# Substitutions in a minibinder against a DUF1877 family protein

The target is a DUF1877 family protein from Actinomycetes.

Target sequence: MSINGNWLRVTPAELARAKDDLDWAEEFVQAAVAAEDERLCGTDKAWQAFEFLLERRGFDIEIAYGAESFVETPDLDPDDEEFVEPEVDWGYGPPRYLTPEQVATAATELAGLTEDDLIRGVDPAELTRAQIYPDVWDRPDELRWVTHHLPYVQDYFAAAAKDGDAIICWLD

Starting binder sequence: SKEVMEYLRKATGLARMIVENLGTEEEKEEFREKARKLRKLALEGKTDSPEFKEIVAQARRLAYSVMIRVKLQ

Here is the predicted structure of the unmutated complex.
């Protein structure tokens, strides 16, 4: 069993509709997956490690997780023990998204990186200590497996930014 | 204030939903300690600080660690 990271580029109009009707959004995304739509991209099981390496480099935008929530989230009140169950689950949590502005910013920041930049000075044990999925960081060259995604992610975000797209993000 | 609370909700609200729904009591308390630190830093105007950003990242990782443990078995 595995957890895969997924992106779907969407127009601003499609994002607005997704925000208005999350059932439509789920059907829209599932249709795109079934069709192997060219707007799909993903990092397979590398999503959390890729995000971790970007965070380590000072990225503020959570491009693998998704920065924005479709669902209402509770106020941060550490003394409120009232439990709030998620309304939506697309596999491993609700979907999230990136706005066109976040996509454009991320595309610019990604364009400045090389694969070696992501792993320079990284001890794989850091990922193990941070409990980064999947638990493979004691194996040789697993960081290279993660960074191998970078050129595809760079191209994807550049194309999305050029068209003014948002991105829907989910784990399944 | 209201703006501070909305920023905190955006930054960590999903993580709170995951941990409070699926976490053990120890994991819930760990999240609550992080939330207290984040609230304090936000009220001090330090939401752009490295300390604030690192605690947000830690809270998010805790939430996904909880979800992975529960759903992958």
């Amino acid at each position: 069993m595995s957890i895969n990271g997924n992106w779907l580029r969407v127009t601003p109009a499609e994002l607005a509709r997704a925000k208005d009707d999350l059932d439509w959004a789920e059907e829209f995304v599932q249709a795109a997956v079934a069709a192997e739509d060219e707007r799909l991209c993903g990092t397979d099981k590398a999503w959390q490690a890729f995000e971790f390496l970007l965070e380590r480099r000072g990225f503020d935008i959570e491009i693998a997780y998704g920065a924005e929530s479709f669902v209402e989230t509770p106020d941060l009140d550490p003394d409120d023990e009232e439990f709030v169950e998620p309304e939506v689950d697309w596999g491993y949590g609700p979907p999230r998204y990136l706005t066109p502005e976040q996509v454009a910013t991320a595309a610019t920041e990604l364009a400045g990186l090389t694969e070696d930049d992501l792993i320079r000075g990284v001890d794989p044990a850091e990922l193990t200590r941070a409990q980064i999925y999947p638990d493979v960081w004691d194996r040789p060259d697993e960081l290279r497996w993660v960074t191998h995604h970078l050129p595809y992610v760079q191209d994807y975000f550049a194309a999305a930014a050029k068209d003014g797209d948002a991105i829907i993000c989910w784990l399944d | 204030s209201k703006e501070v609370m909305e920023y905190l909700r955006k930054a960590t609200g999903l993580a709170r939903m995951i941990v409070e729904n699926l976490g053990t009591e120890e994991e819930k308390e760990e999240f609550r300690e992080k939330a207290r630190k984040l609230r304090k830093l936000a009220l001090e105007g330090k939401t752009d600080s490295p300390e604030f950003k690192e605690i947000v990242a830690q809270a998010r990782r805790l939430a996904y660690s909880v979800m992975i443990r529960v759903k992958l078995q």

Every structure and outcome described here is computed, and none has been measured.

## Round 1: Thr12Leu

What does Thr12Leu do in the binder's first helix?

Prediction: It comes out about level with the start, which remains the running best. Threonine only grazes target Leu76, whereas leucine rests against it. Binder Arg60 and Tyr64 lose contact with target Tyr65 and Leu171, respectively, perhaps offsetting that gain.

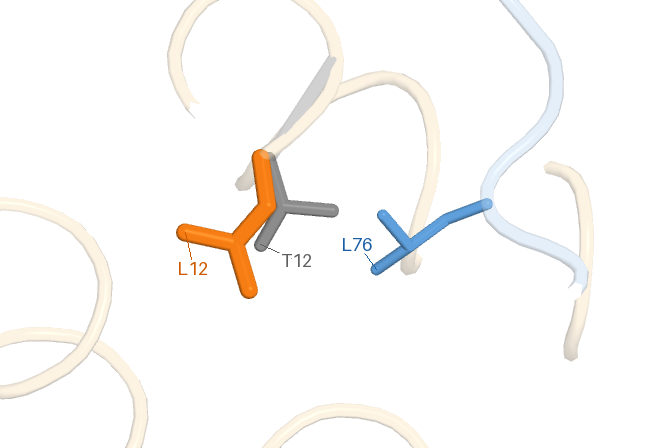
Thr12Leu beside target Leu76, with the old side chain gray, the new one orange and the target blue. These views use one predicted model apiece and draw its polar contacts as dashes; a bond that most other predictions lack is treated as absent in the text.

## Round 2: Arg60Asp + Ile68Thr

How does the third helix take Arg60Asp + Ile68Thr?

Prediction: The pair is far inferior by the score and is dropped. Arg60 had formed a salt bridge with target Glu62, and Ile68 had nestled against target Ile3 and Tyr133. The variant cannot be placed reliably, so charge repulsion and lost hydrophobic contact are only plausible causes.

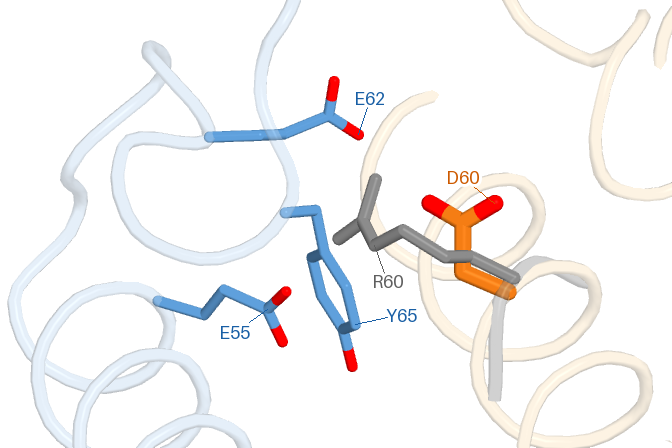
Arg60Asp, overlaid on the earlier design's pose, near target Glu55, Glu62 and Tyr65.

## Round 3: Lys53Asn

What about Lys53Asn, earlier in that helix?

Prediction: It comes out behind, so lysine stays. Neutral asparagine cannot reproduce the salt bridge to target Asp60, which may explain the result, although the variant's docking is uncertain.

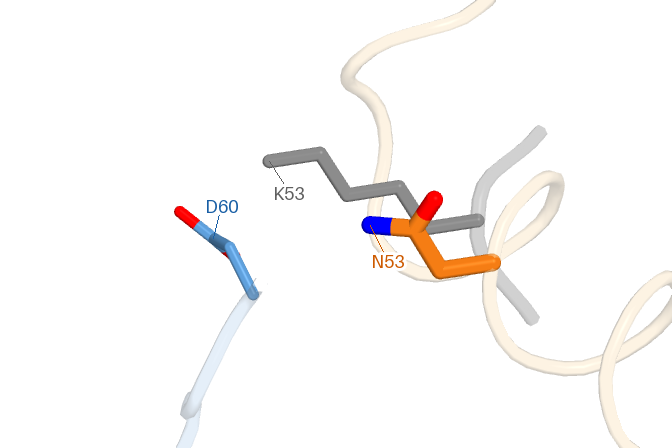
Lys53Asn beside target Asp60.

## Round 4: Met17Tyr + Leu72Glu

What follows from Met17Tyr + Leu72Glu, in the first helix and the terminal loop?

Prediction: This variant falls far behind and is set aside. Met17 had lain against target Thr73, Pro74 and Pro86, and Leu72 against target Met1, Ile3 and Tyr92. No dependable arrangement emerges for the replacements. A bulky ring, a charge in nonpolar surroundings, or both could be responsible.

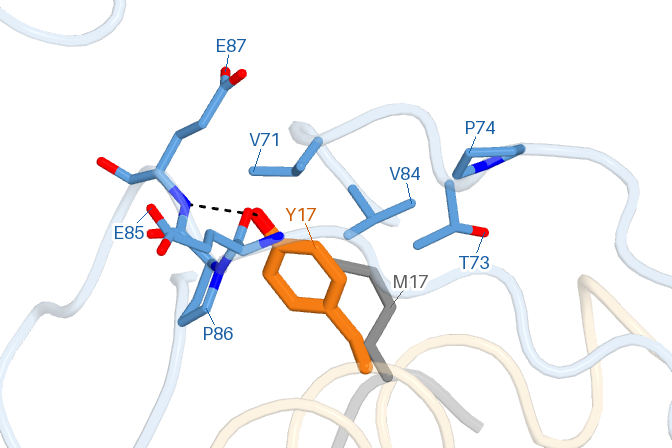
Met17Tyr near target Thr73, Pro74 and Pro86.

## Round 5: Leu14Glu

What happens when Leu14Glu adds a charge to the first helix?

Prediction: The result is roughly a tie, and leucine stays. Glutamate keeps the contact with target Pro94 and adds a salt bridge to target Arg96. Meanwhile binder Arg16 changes hydrogen-bond partners and binder Phe31 leaves target Leu76, so gains and losses may cancel.

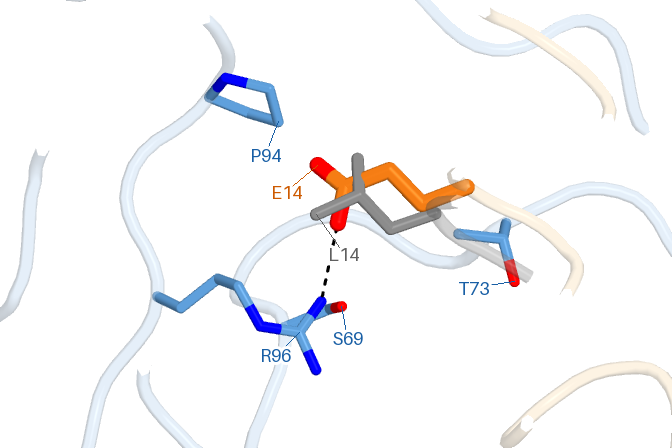
Leu14Glu near target Pro94 and Arg96.

## Round 6: Arg39Phe + Ser65Ala

How does Arg39Phe + Ser65Ala fare, in the second and third helices?

Prediction: It is far superior by the score and becomes the running best. Arg39's salt bridge to target Asp77 gives way to a phenyl ring lying against target Leu76 and Pro78. Binder position 65 only brushes target Gln131, before and after. Covering the nonpolar patch seems the likelier explanation, but neither substitution is tested alone.

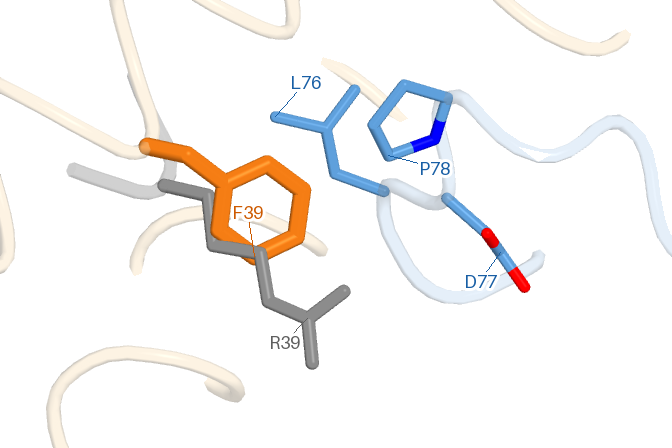
Arg39Phe beside target Leu76, Asp77 and Pro78.

## Round 7: Glu20Trp

Where does Glu20Trp, late in the first helix, leave the design?

Prediction: It comes out ahead and is carried forward. Glutamate had scarcely reached target Phe83, while tryptophan leans on target Glu81 and hydrogen-bonds to its backbone. Removing a negative charge beside this acidic loop may also help.

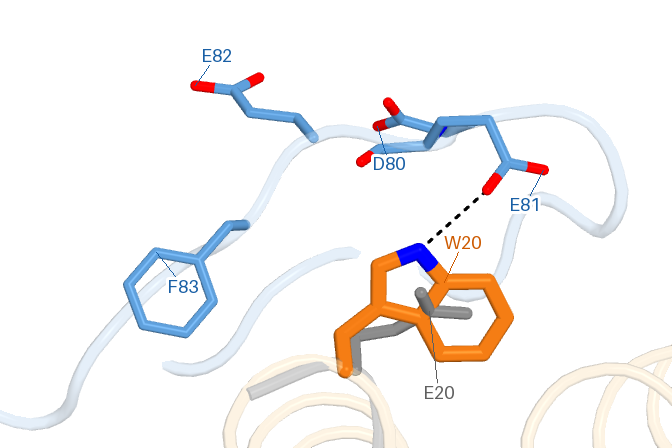
Glu20Trp beside target Asp80, Glu81, Glu82 and Phe83.

## Round 8: Leu14Val

What does the smaller side chain of Leu14Val bring?

Prediction: Valine is inferior by the score and is not kept. Both residues touch target Pro94 and Arg96, so the contacts do not explain the result. Valine favors helices less than leucine or glutamate, which could account for both this round and the earlier tie.

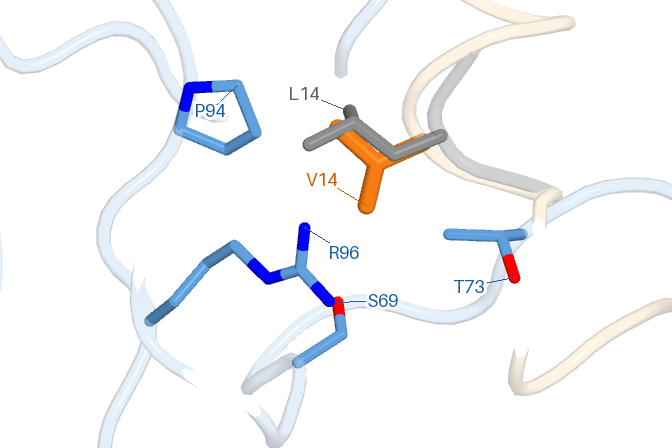
Leu14Val near target Pro94 and Arg96.

## Round 9: Asn21Val

And Asn21Val, at the end of the first helix?

Prediction: The running best stays ahead. Valine preserves asparagine's contact with target Phe83 and also reaches target Glu85, as does binder Met17. These added contacts leave the setback unexplained.

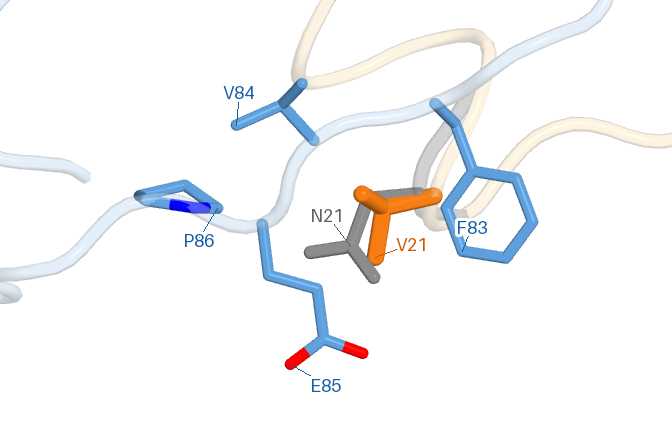
Asn21Val near target Phe83 and Glu85.

## Round 10: Lys10Gly

What happens when Lys10Gly removes a side chain from the first helix?

Prediction: The variant is far inferior by the score, so lysine remains. Its salt bridge to target Glu68 disappears, and glycine makes no lasting contact. Glycine's flexibility may weaken the helix as well.

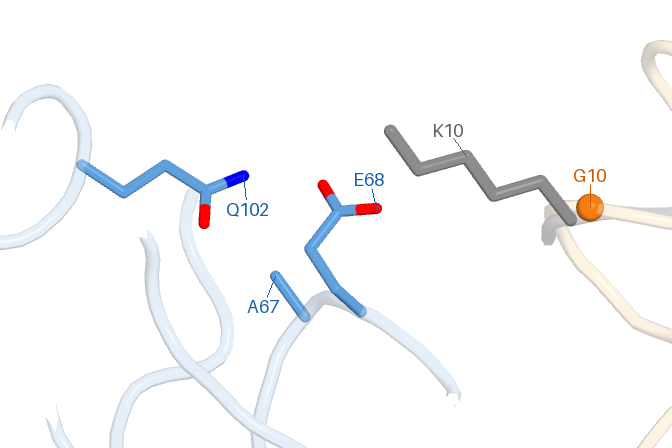
Lys10Gly near target Ala67 and Glu68.

## Round 11: Gly13Trp + Ala35Leu

How do the first two helices respond to the added bulk of Gly13Trp + Ala35Leu?

Prediction: The pair comes out behind and is dropped. Where glycine had skimmed the surface, Trp13 presses against target Val71, Thr73 and Pro74. However, Leu35 loses alanine's contacts with target Leu76 and Pro78, and binder Arg9 loses its salt bridge to target Asp75. Either larger residue may displace this target loop.

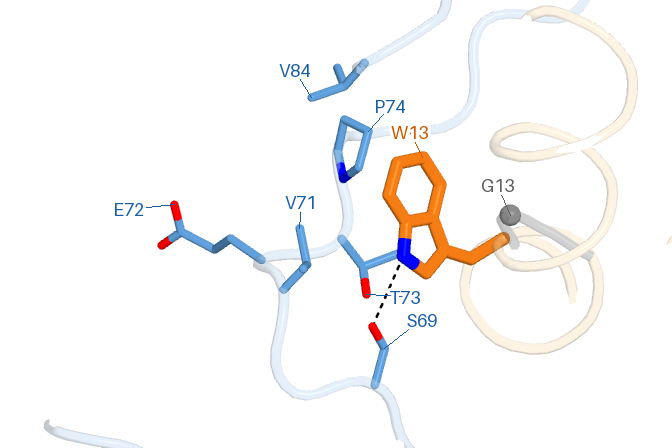
Gly13Trp near target Val71, Thr73 and Pro74.

## Round 12: Ala11Lys

What does Ala11Lys do in the first helix?

Prediction: Lysine is superior by the score and joins the running best. Alanine had no stable partner, whereas the long, positive side chain reaches target Glu62. That salt bridge probably contributes, as may a new contact between binder Thr12 and target Leu76.

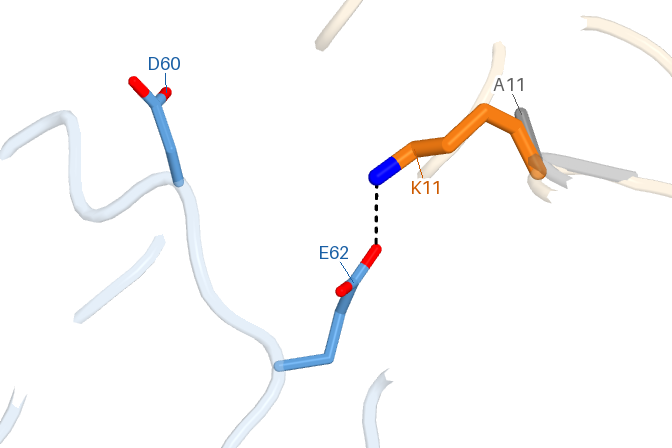
Ala11Lys near target Asp60 and Glu62.

## Round 13: Leu14Val + Ala35Leu

How does Leu14Val + Ala35Leu behave as a combination?

Prediction: It comes out far behind, and neither substitution is kept. Val14 still meets target Pro94 and Arg96, and Leu35 adds target Pro78 to alanine's contact with Leu76. Yet binder Leu8 and Thr12 both lose target Leu76. That rearrangement may compound the cost of valine seen earlier.

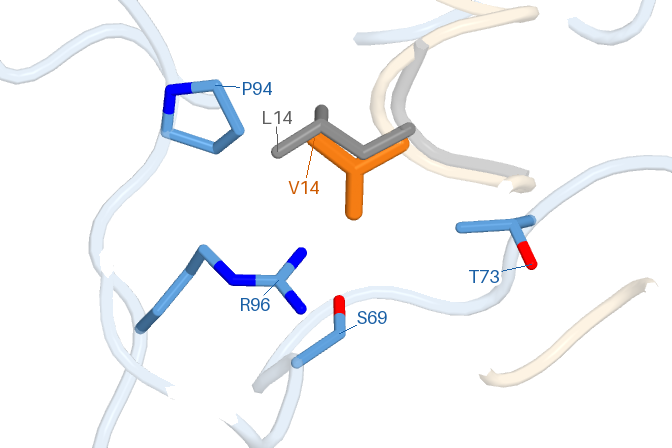
Leu14Val with target Ser69, Thr73, Pro94 and Arg96.

## Round 14: Thr12Leu + Ile18Arg

What comes of Thr12Leu + Ile18Arg, both in the first helix?

Prediction: By the score the pair is inferior, leaving the running best unchanged. Binder position 12 touches target Leu76 either way. Ile18 had no persistent target contact, and arginine merely grazes target Gly93 and Pro94, while binder Trp20 stops resting on target Glu81. Thr12Leu's earlier tie casts suspicion on arginine, though that tie came in a different background.

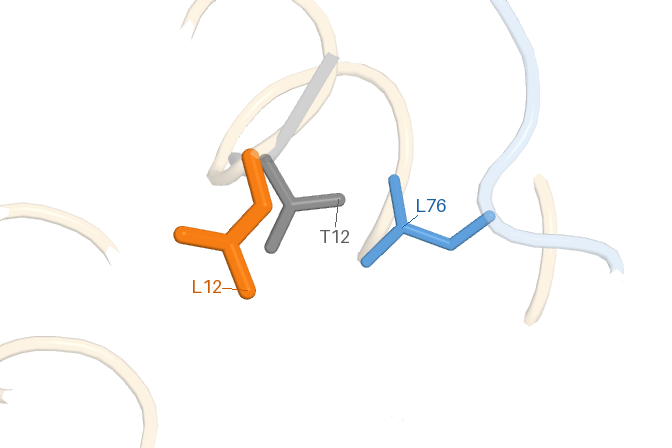
Thr12Leu beside target Leu76.

## Round 15: Arg60Tyr

What happens when Arg60Tyr puts a ring in the third helix?

Prediction: Tyrosine comes out far behind, so arginine stays. Arg60 had formed salt bridges with target Glu55 and Glu62 and lain against target Tyr65, whereas tyrosine only just reaches target Arg96. A need for positive charge would fit both this result and the variant containing Arg60Asp.

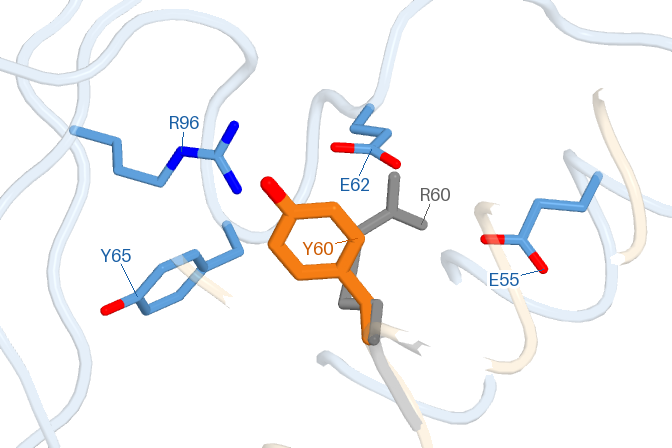
Arg60Tyr near target Glu55, Glu62, Tyr65 and Arg96.

## What this target wants from a binder

The overall best design carries Ala11Lys + Glu20Trp + Arg39Phe + Ser65Ala and comes out far ahead of the start in the prediction.

Final binder sequence: SKEVMEYLRKKTGLARMIVWNLGTEEEKEEFREKARKLFKLALEGKTDSPEFKEIVAQARRLAYAVMIRVKLQ

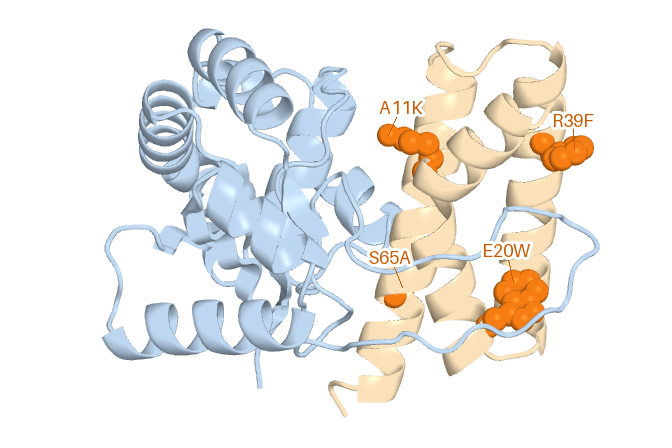
The final complex, with the target pale blue, the binder pale orange and side chains that differ from the start as orange spheres.

The predictions favor long, positive side chains facing the target's acids. Binder Lys10 pairs with target Glu68, Lys11 with target Glu62, Lys53 with target Asp60, and Arg60 with target Glu55 and Glu62.

Along the target's long loop, they favor aromatic residues at particular sites: binder Trp20 against target Glu81, and probably Phe39, introduced together with Ala65, against target Pro78. In the modelled complex, binder Met17, Tyr64, Met67, Ile68 and Leu72 supply further hydrophobic contact, though none is tested alone.

The predictions argue against removing those positive charges and against valine at binder positions 14 or 21. Paired substitutions suggest, less firmly, avoiding extra bulk at 13, 17 and 35, arginine at 18, and polar side chains at 68 and 72.